Substitutions in a minibinder against an archaeal thioredoxin domain-containing protein

The target, a thioredoxin domain-containing protein from Archaea (possibly one domain of it): MSEIVELDRERFEEMITRCDKMIIVEFYSNSCRNCMSMEPVYSSLSSEMSDKAVFCRVNAELHQEISMLYGIWSVPTFKFFCRRKPIGEIVGAVNKTILRNTIVDFAQWRDNCVRGATPISYDMTGFA

The starting design, a minibinder of 87 residues: MRRFRIKKYSKGMKKAYKEIVRYFKETNGALLIHMMPNGRVVIDVYDEEQAEKVLEILRKYFKEVDVSEGKEPGFFSPAELERLDRQ

Predicted structure:
């Protein structure tokens, strides 16, 4: 079964700061049809690829302060983090193959993240 | 799939990002964004019609927008991504 971690503000900050693996955070809402369609896809990948990333989700309606801080303007949005550094995102719903391949790409690219990624002094949206 | 490359430090990046995301929300589409270590942002758009709109939006904010043929996610190695990032 899936091991998707539901995050609130405190847990989110702890997770992105402390985790040694790549972190994926799905921003969702309960009224979002595309988010509903992504649920089985994300759940399946969370089981299949737990060795490559920690799978998390944040209810963007309940935690609007997180959404504003990280520049979430649409759901679903999947943000990818390595040691607090936002390294990429998918905006919108995608099929399982696209999401899986994206996770593989970011995980391979982010070996440097674990070994020596340097923090960039940007805000948490990843933009200046 | 079409790939756009722009500098991350541009003042217009946040405005362009917001406009692009609004377009994708309104049209129920998807895009992939890479935050490259060299301070560049790479945007991959799967649908050609949506890619044309993204280009239109980016040109409102940036004089130089690098446009290339993208690959589906998972087809570029880390070395390939670094090589493309240097261009």
């Amino acid at each position: 079964m899936s091991e998707i971690v539901e995050l609130d503000r405190e847990r989110f900050e702890e997770m992105i700061t402390r985790c040694d693996k790549m972190i994926i955070v799905e921003f969702y809402s309960n009224s979002c049809r595309n988010c509903m369609s992504m649920e089985p896809v994300y759940s399946s990948l969370s089981s299949e690829m737990s060795d490559k990333a920690v799978f998390c989700r944040v209810n963007a309606e309940l935690h609007q302060e997180i959404s504003m801080l990280y520049g979430i303007w649409s759901v679903p949005t999947f943000k990818f983090f390595c040691r607090r550094k936002p390294i990429g995102e998918i905006v919108g719903a995608v099929n399982k193959t696209i999401l899986r391949n994206t996770i593989v790409d970011f995980a391979q690219w982010r070996d440097n993240c674990v070994r020596g990624a340097t923090p960039i002094s940007y805000d948490m949206t990843g933009f200046a | 799939m079409r790939r756009f490359r722009i500098k991350k430090y541009s003042k217009g990046m946040k405005k362009a990002y917001k406009e692009i995301v609004r377009y994708f929300k309104e049209t129920n589409g998807a895009l992939l964004i890479h935050m490259m270590p060299n301070g560049r942002v790479v945007i991959d758009v799967y649908d050609e019609e949506q890619a044309e709109k993204v280009l239109e939006i980016l040109r409102k904010y940036f004089k130089e927008v690098d446009v290339s043929e993208g690959k589906e996610p998972g087809f570029f190695s880390p070395a390939e991504l670094e090589r493309l990032d240097r261009q």

The site centred on a target strand running from Pro86 to Val91, which paired with the binder's second strand through backbone hydrogen bonds. On one side of this pairing, the binder's first helix lay against target Trp73, Ser74 and Glu89, and against Phe127 in the target's tail. On the other, the second strand, the loops and the third helix met a target helix bearing Ile98, Asn101, Thr102, Asp105, Phe106 and Trp109. None of these binders was made or assayed, and all structures and binding effects are predictions. Each trial modified the working design, meaning the best design up to that point, and was compared with it.

Trial 1 combined A30I, I33L and F76D. Binder Ala30 had rested on target Gly92, Ile33 had paired with and packed against target Glu89, and Phe76 had grazed target Asp105. The variant was predicted to bind far more weakly than the starting design. It could not be placed reliably on the target, so there were no new contacts to interpret and no way to single out one substitution.

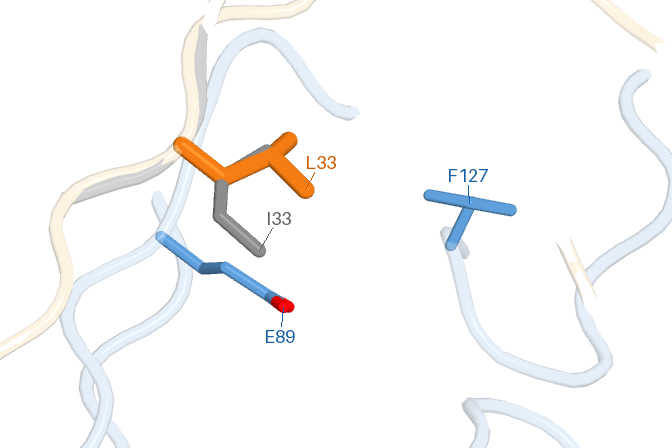
I33L near target Glu89 and Phe127, with the old side chain in gray, the new one in orange and target residues in blue. Only one of the repeated predictions is pictured each time, with dashes for its possible hydrogen bonds; the discussion ignores those that don't recur across predictions.

Trial 2 made A30V, L31F and G74N. Ala30 had touched target Gly92, Leu31 had paired with and leaned on target Val91, and Gly74 had made a backbone hydrogen bond to target Asp105. A much weaker binder was expected, and again no dependable complex emerged. Both trials had enlarged binder Ala30, which may have little room, although neither changed it alone.

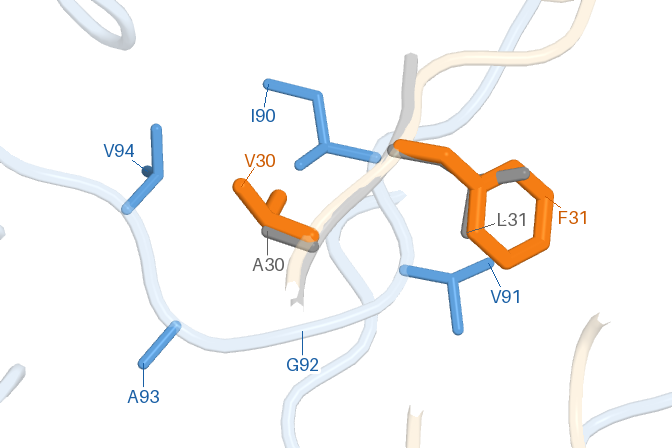
A30V and L31F beside the target stretch from Ile90 to Val94.

Trial 3 was M35F, in the second strand. The methionine had packed against target Pro86, Ile87 and Phe127, with a backbone hydrogen bond to Ile87. This variant was predicted to bind more tightly and became the working design. Phe35 kept those contacts and added target Gly88, Glu89 and Gly126. Its broad ring probably covered the surface between the target's strand and tail more fully than the slender methionine.

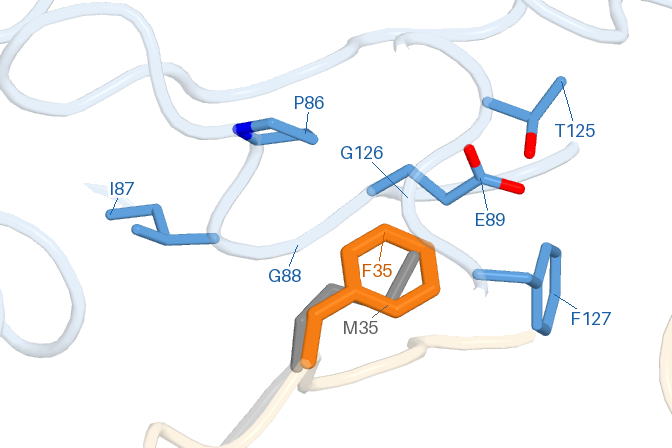
M35F with target Pro86 to Glu89 and Thr125 to Phe127.

Trial 4 introduced V21Y in the first helix, where the valine had sat against target Trp73, Ser74 and Val91. Predicted binding weakened. Tyr21 still touched target Trp73 and Val91 and gained a hydrogen bond to Glu89, but no longer packed against Ser74. The spot seemed to suit a compact nonpolar side chain, and the new bond may not have repaid the cost of fitting in a ring.

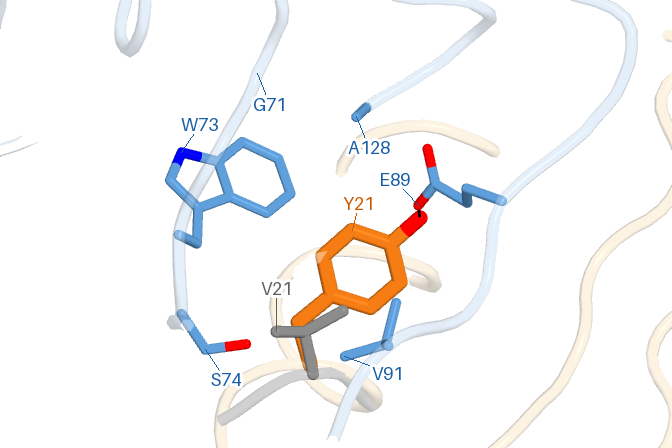
V21Y among target Trp73, Ser74, Glu89 and Val91.

Trial 5 tested L81F in the third helix. Leu81 had touched target Trp109 at the start but had no lasting contact in the working design. The variant was expected to bind about as well and was not kept. Phe81 reached target Ile98, a nonpolar contact that apparently added little.

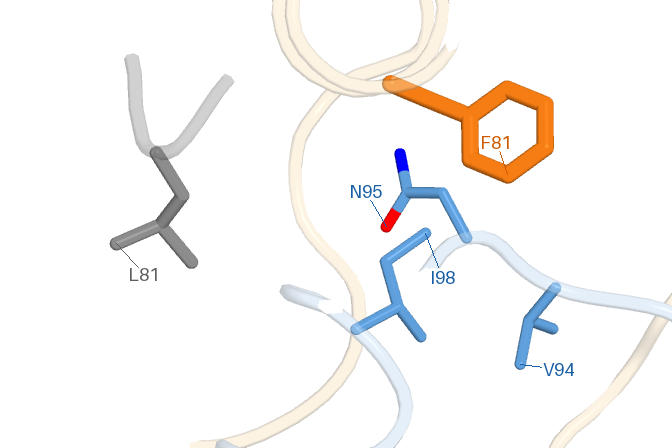
L81F near target Val94, Asn95 and Ile98, with the old binder laid onto the new pose.

Trial 6 brought together H34R, F76M and L81Y. His34, in the second strand, had packed against target Phe106 and Trp109, while binder Phe76 and Leu81 had no consistent partners. The result was expected to be a stronger binder, and all three substitutions were carried forward. Arg34 stayed on target Phe106 and formed a salt bridge with Asp105, Met76 made a backbone hydrogen bond to that same aspartate, and Tyr81 lay against target Trp109. Nearby, binder Leu32 gained packing on target Ile90 and Thr102, while binder Gly74 lost its hydrogen bond. Better engagement of the target helix was a plausible cause, but the credit could not be divided.

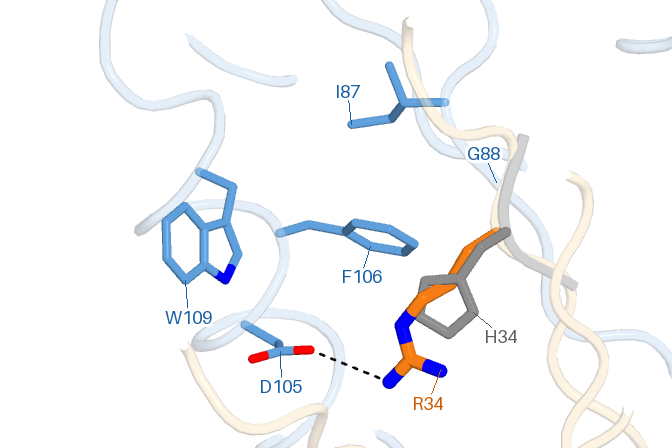
H34R with target Asp105, Phe106 and Trp109.

Trial 7 made K18I, G74L and P78F. Lys18 had lain on target Trp73, Gly74 had skimmed the target helix, and Pro78 had touched target Trp109. The design was predicted to bind much more weakly. Ile18 and Phe78 kept their tryptophan contacts, and Phe78 added target Asn112, but Leu74 only brushed target Ile98. Binder Pro73 lost both its packing on Ile98 and its backbone hydrogen bond to target Asn101. Glycine permits backbone angles that other residues resist, so replacing it may have distorted the loop.

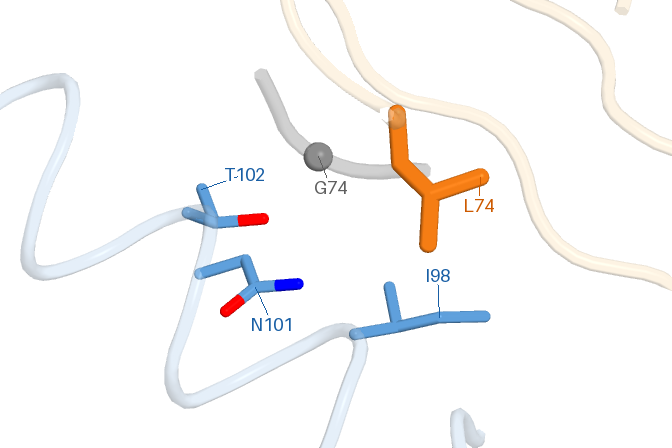
G74L near target Ile98, Asn101 and Thr102.

Trial 8 was M76K, at the loop residue whose backbone had bonded to target Asp105. A weaker binder was expected. Lys76 held no stable contact, and binder Leu32 and Pro73 lost their packing on target Ile90 and Ile98, respectively. Since the old bond came from the backbone, the methionine side chain may have helped indirectly by positioning the loop.

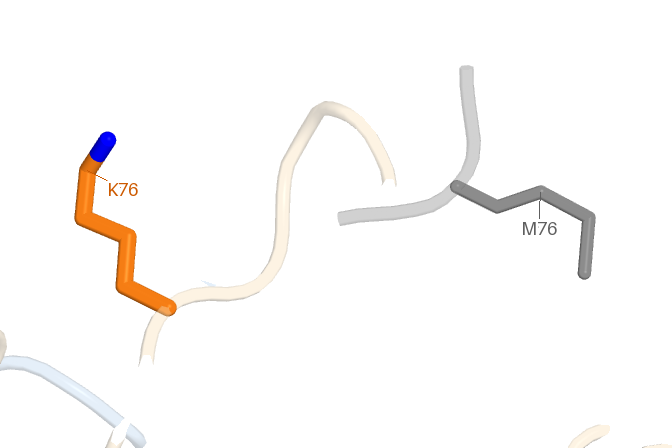
M76K with the old binder laid onto the new pose and no target residue close enough to draw.

Trial 9 combined I33N, F35V and M76Y. Ile33 had packed against target Glu89, Phe35 had covered target Pro86 to Gly88 and the tail residues Tyr122, Gly126 and Phe127, and Met76 had bonded to target Asp105. Predicted binding was far weaker. Asn33 and Val35 preserved the strand pairing but lost the earlier packing, with Val35 touching target Met124 instead. Tyr76 found no regular partner, and the salt bridge from binder Arg34 disappeared. Backbone pairing seemed insufficient without well-fitted side chains around it.

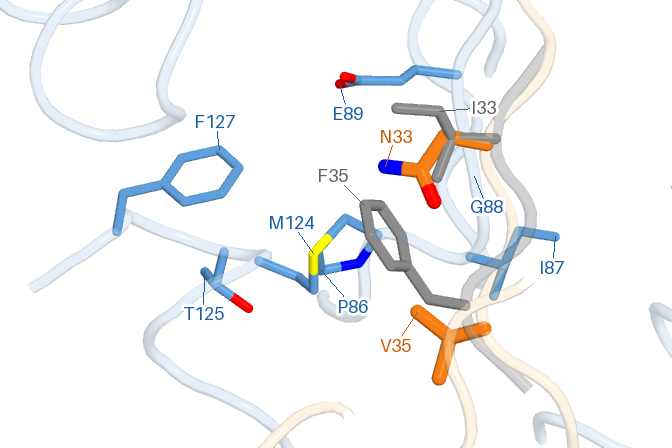
F35V and I33N with target Pro86 to Glu89, Met124 and Phe127.

Trial 10 made V21A, R34L and G74D. Val21 had touched target Trp73 and Val91, Arg34 had engaged target Asp105 and Phe106, and Gly74 had lightly met the same helix. This design, too, was expected to be a far weaker binder. Ala21 retained only target Trp73, Leu34 retained Phe106 without the salt bridge, and Asp74 grazed Asp105. Exchanging a positive neighbour of that target aspartate for a negative one probably hurt, as may the reduced packing.

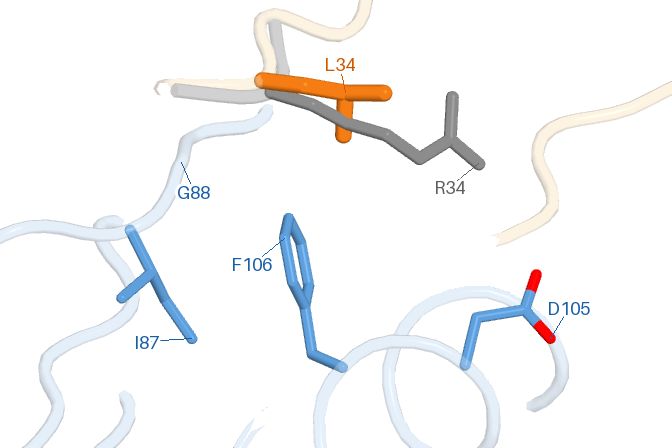
R34L with target Ile87, Gly88, Asp105 and Phe106.

Trial 11 tested F35R, replacing the ring that had spanned the target's strand and tail. Predicted binding was essentially unchanged, and Phe35 stayed. Arg35 kept the backbone bond and packed against target Ile87, Tyr122 and Met124, while binder Tyr81 gained a hydrogen bond to target Asp105. Arginine's long chain and flat end could apparently stand in for an aromatic ring.

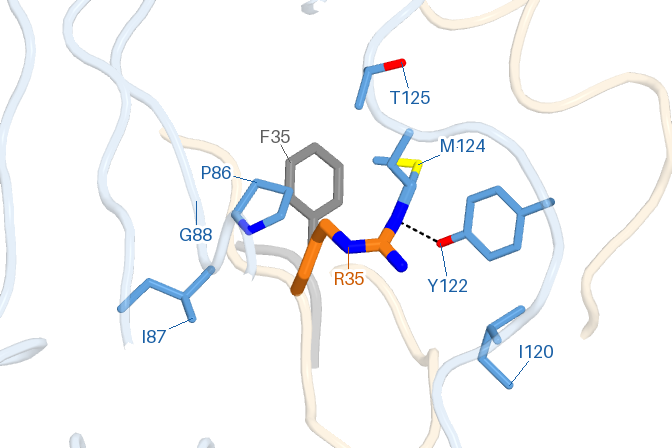
F35R among target Ile87, Tyr122 and Met124.

Trial 12 introduced K18Q, G74D and E82N. Lys18 had rested on target Trp73, Gly74 had made only glancing contacts, and Glu82 in the third helix had made none that lasted. The variant was predicted to bind more weakly. Gln18 still lay on the tryptophan, while Asp74 and Asn82 had no steady hold on the target. As in trial 7, binder Pro73 lost target Ile98 and Asn101, again suggesting that the loop depended on its glycine.

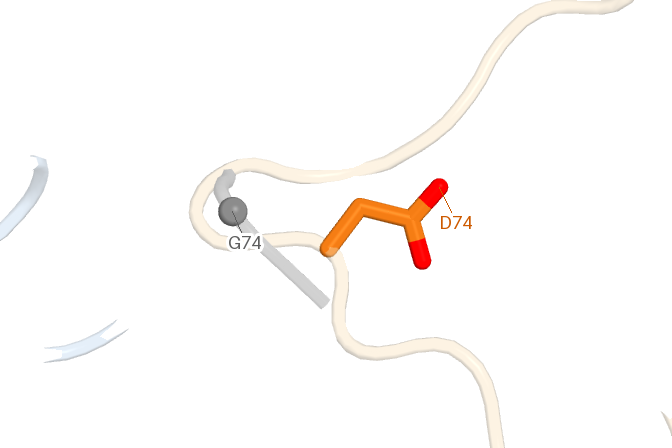
G74D with the old binder superimposed on the new pose and no target residue within drawing range.

Trial 13 combined L32A, F35I and F75Y. Leu32 had packed against target Ile90, Thr102 and Phe106, Phe35 against the target's strand and tail, and Phe75 against target Asn101, Val104 and Asp105. The prediction was for much weaker binding. Ala32 scarcely reached the target, Ile35 kept its backbone bond but packed only on target Ile87 and Gly126, and Tyr75 kept only target Asn101. Thinner packing on both faces of the paired strands was a likely contributor.

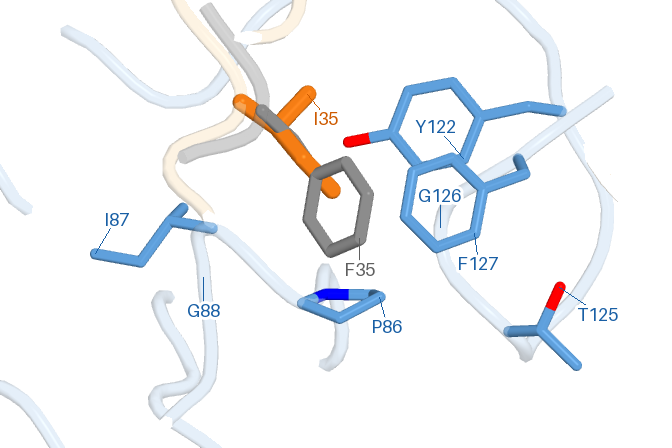
F35I with target Pro86 to Gly88, Tyr122, Gly126 and Phe127.

Trial 14 made K14W, N28Y and F35S. Lys14 had formed a salt bridge with target Asp123 and touched Phe127, Asn28 had hydrogen-bonded to target Asn34, and Phe35 had lain between the target's strand and tail. The variant was expected to be a much weaker binder, and it shifted on the target. Trp14 touched target Gly126, Tyr28 hardly met target Asn34, and Ser35 contacted target Ile87, Ile120 and the backbone of Thr118. These contacts presumably could not replace the original polar links and the ring's coverage.

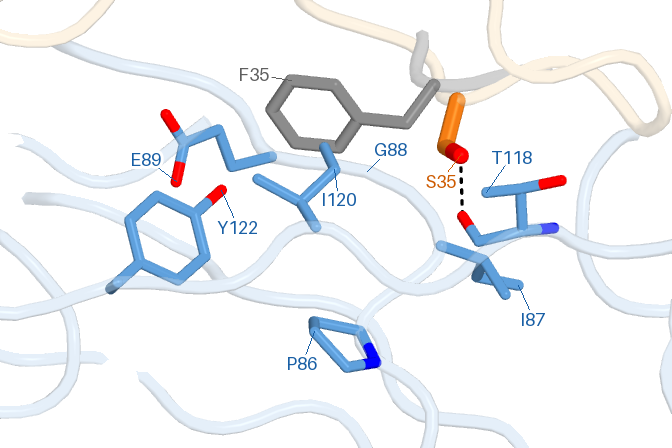
F35S near target Ile87, Thr118 and Ile120.

Trial 15 tested M13L, N38D and D85H. Met13 had packed against target Phe127, Asn38 had brushed target Ile120, and Asp85 had formed a salt bridge with target Arg115. The design was predicted to bind more weakly. Asp38 gained a backbone hydrogen bond to target Thr118, but Leu13 and His85 had no persistent contacts. The lost salt bridge and looser hold on the target's tail may have outweighed that gain.

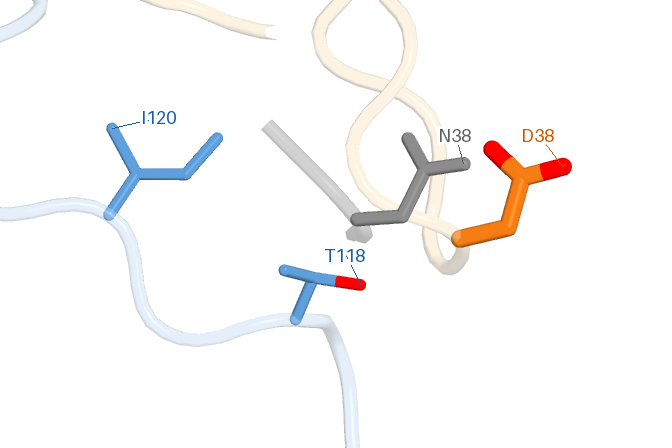
N38D beside target Thr118 and Ile120.

Trial 16 was Y81W, at the tyrosine that had leaned on target Trp109. An equally strong binder was expected, so Tyr81 remained. Trp81 packed against target Asp105, Phe106 and Trp109 and hydrogen-bonded to the aspartate. These richer contacts did not explain the unchanged outcome.

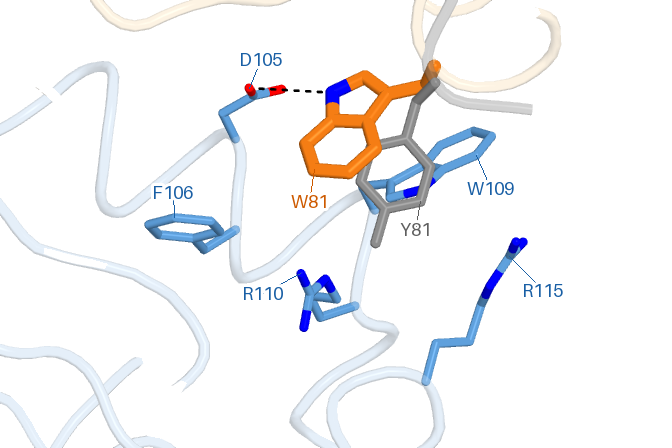
Y81W with target Asp105, Phe106 and Trp109.

Trial 17 made L31V in the second strand, where the leucine had paired with and packed against target Val91. The variant was predicted to bind about as tightly and was not adopted. Val31 preserved both interactions, suggesting that a smaller aliphatic residue well suited to strands was enough here.

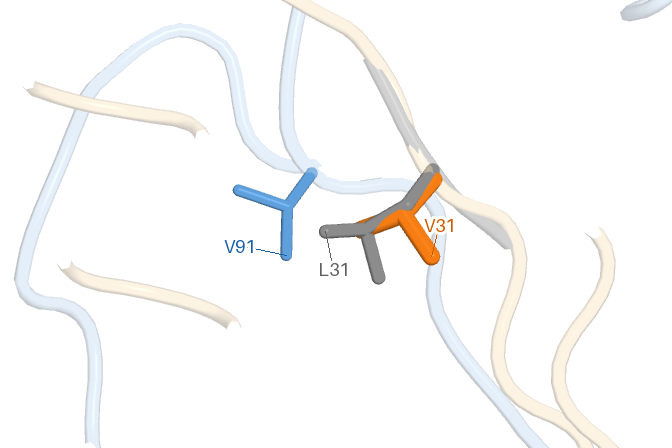
L31V opposite target Val91.

Trial 18 introduced Y17R in the first helix. The tyrosine had packed against target Trp73, Glu89 and Phe127 and hydrogen-bonded to Glu89. Predicted to bind more tightly, this variant became the working design. Arg17 formed a salt bridge with target Glu89 and a hydrogen bond to the backbone of target Gly71. Giving the glutamate a charged partner probably outweighed both the lost ring packing and the nearby positive charge of target Lys79.

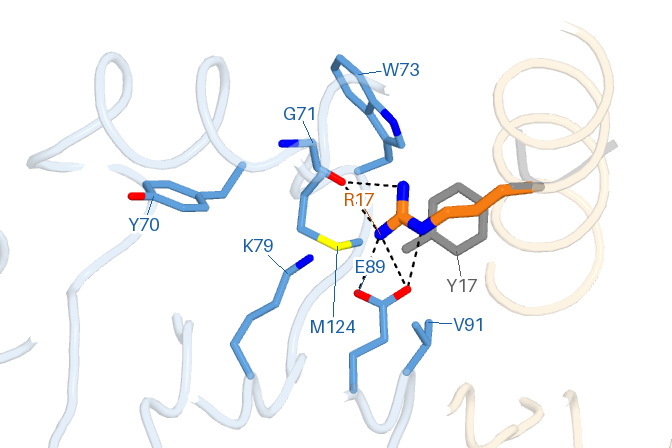
Y17R among target Gly71, Trp73, Lys79 and Glu89.

Trial 19 combined Y46A, F75K and P78K. In the binder's loops, Tyr46 had touched target Ile98 and Phe75 had covered target Asn101, Val104 and Asp105, while Pro78 in the third helix by then had no lasting contact. A stronger binder was expected, and the substitutions were kept. Ala46 and Lys75 made no stable contacts, and Lys78 lay against target Trp109. Binder Pro73 regained packing on target Asn101, and binder Gly74 its backbone bond to target Asp105, although Arg34 and Tyr81 lost their bonds to that aspartate. Removing the rings may have let the loop settle, but these mixed changes did not clearly explain the gain.

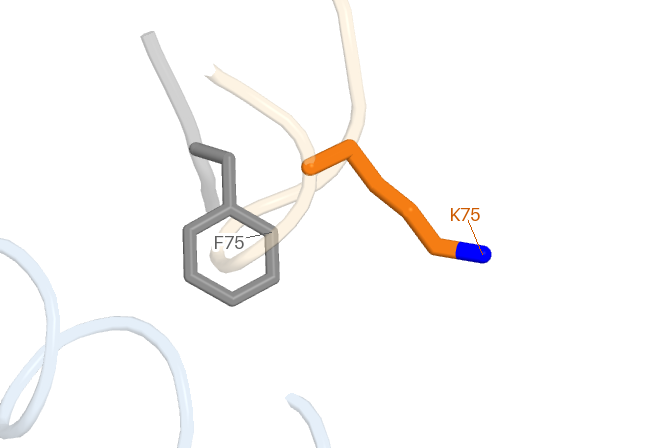
F75K with the old binder laid onto the new pose and no target residue near enough to show.

The best design overall came from trial 19 and carried Y17R, H34R, M35F, Y46A, F75K, F76M, P78K and L81Y. It was predicted to bind far more tightly than the starting design, with a confidently modelled interface.

Its sequence: MRRFRIKKYSKGMKKARKEIVRYFKETNGALLIRFMPNGRVVIDVADEEQAEKVLEILRKYFKEVDVSEGKEPGKMSKAEYERLDRQ

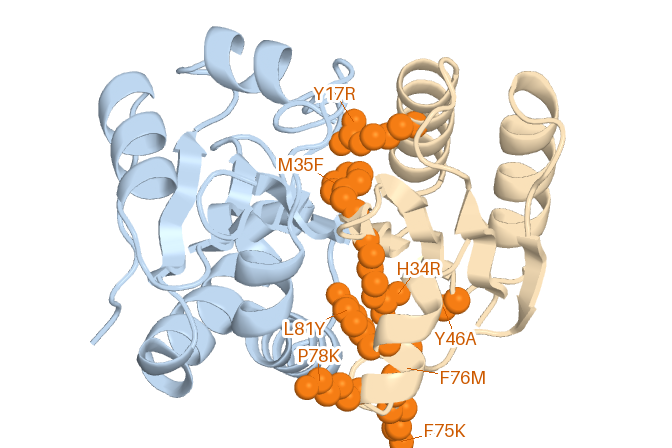
The final complex, with the target in pale blue, the binder in pale orange and side chains that differ from the start as orange spheres.

The predictions favored a binder strand paired through positions 31, 33 and 35 with target Val91, Glu89 and Ile87, with side chains covering both faces. Binder position 35 did best with a large, flat-ended side chain, either phenylalanine or arginine. Position 31 accepted leucine or valine, and the nonpolar Leu32 and Ile33 were retained. In the first helix, the predictions favored arginine at 17, facing target Glu89, and valine over tyrosine at 21, against target Trp73 and Val91. Along the target helix, they favored binder Arg34 on Phe106, backbone bonds from binder Pro73 and Gly74 to Asn101 and Asp105, and methionine over lysine at binder position 76. Binder Lys78 and Tyr81 covered target Trp109, and a larger ring at 81 added no predicted benefit.

The predictions argued against short side chains at binder position 35, enlarging Ala30, trimming Leu32, replacing Gly74, and giving up the salt bridge from Lys14 to target Asp123. Each of those changes was tried only alongside others, so these cautions were less certain than the lessons from single substitutions.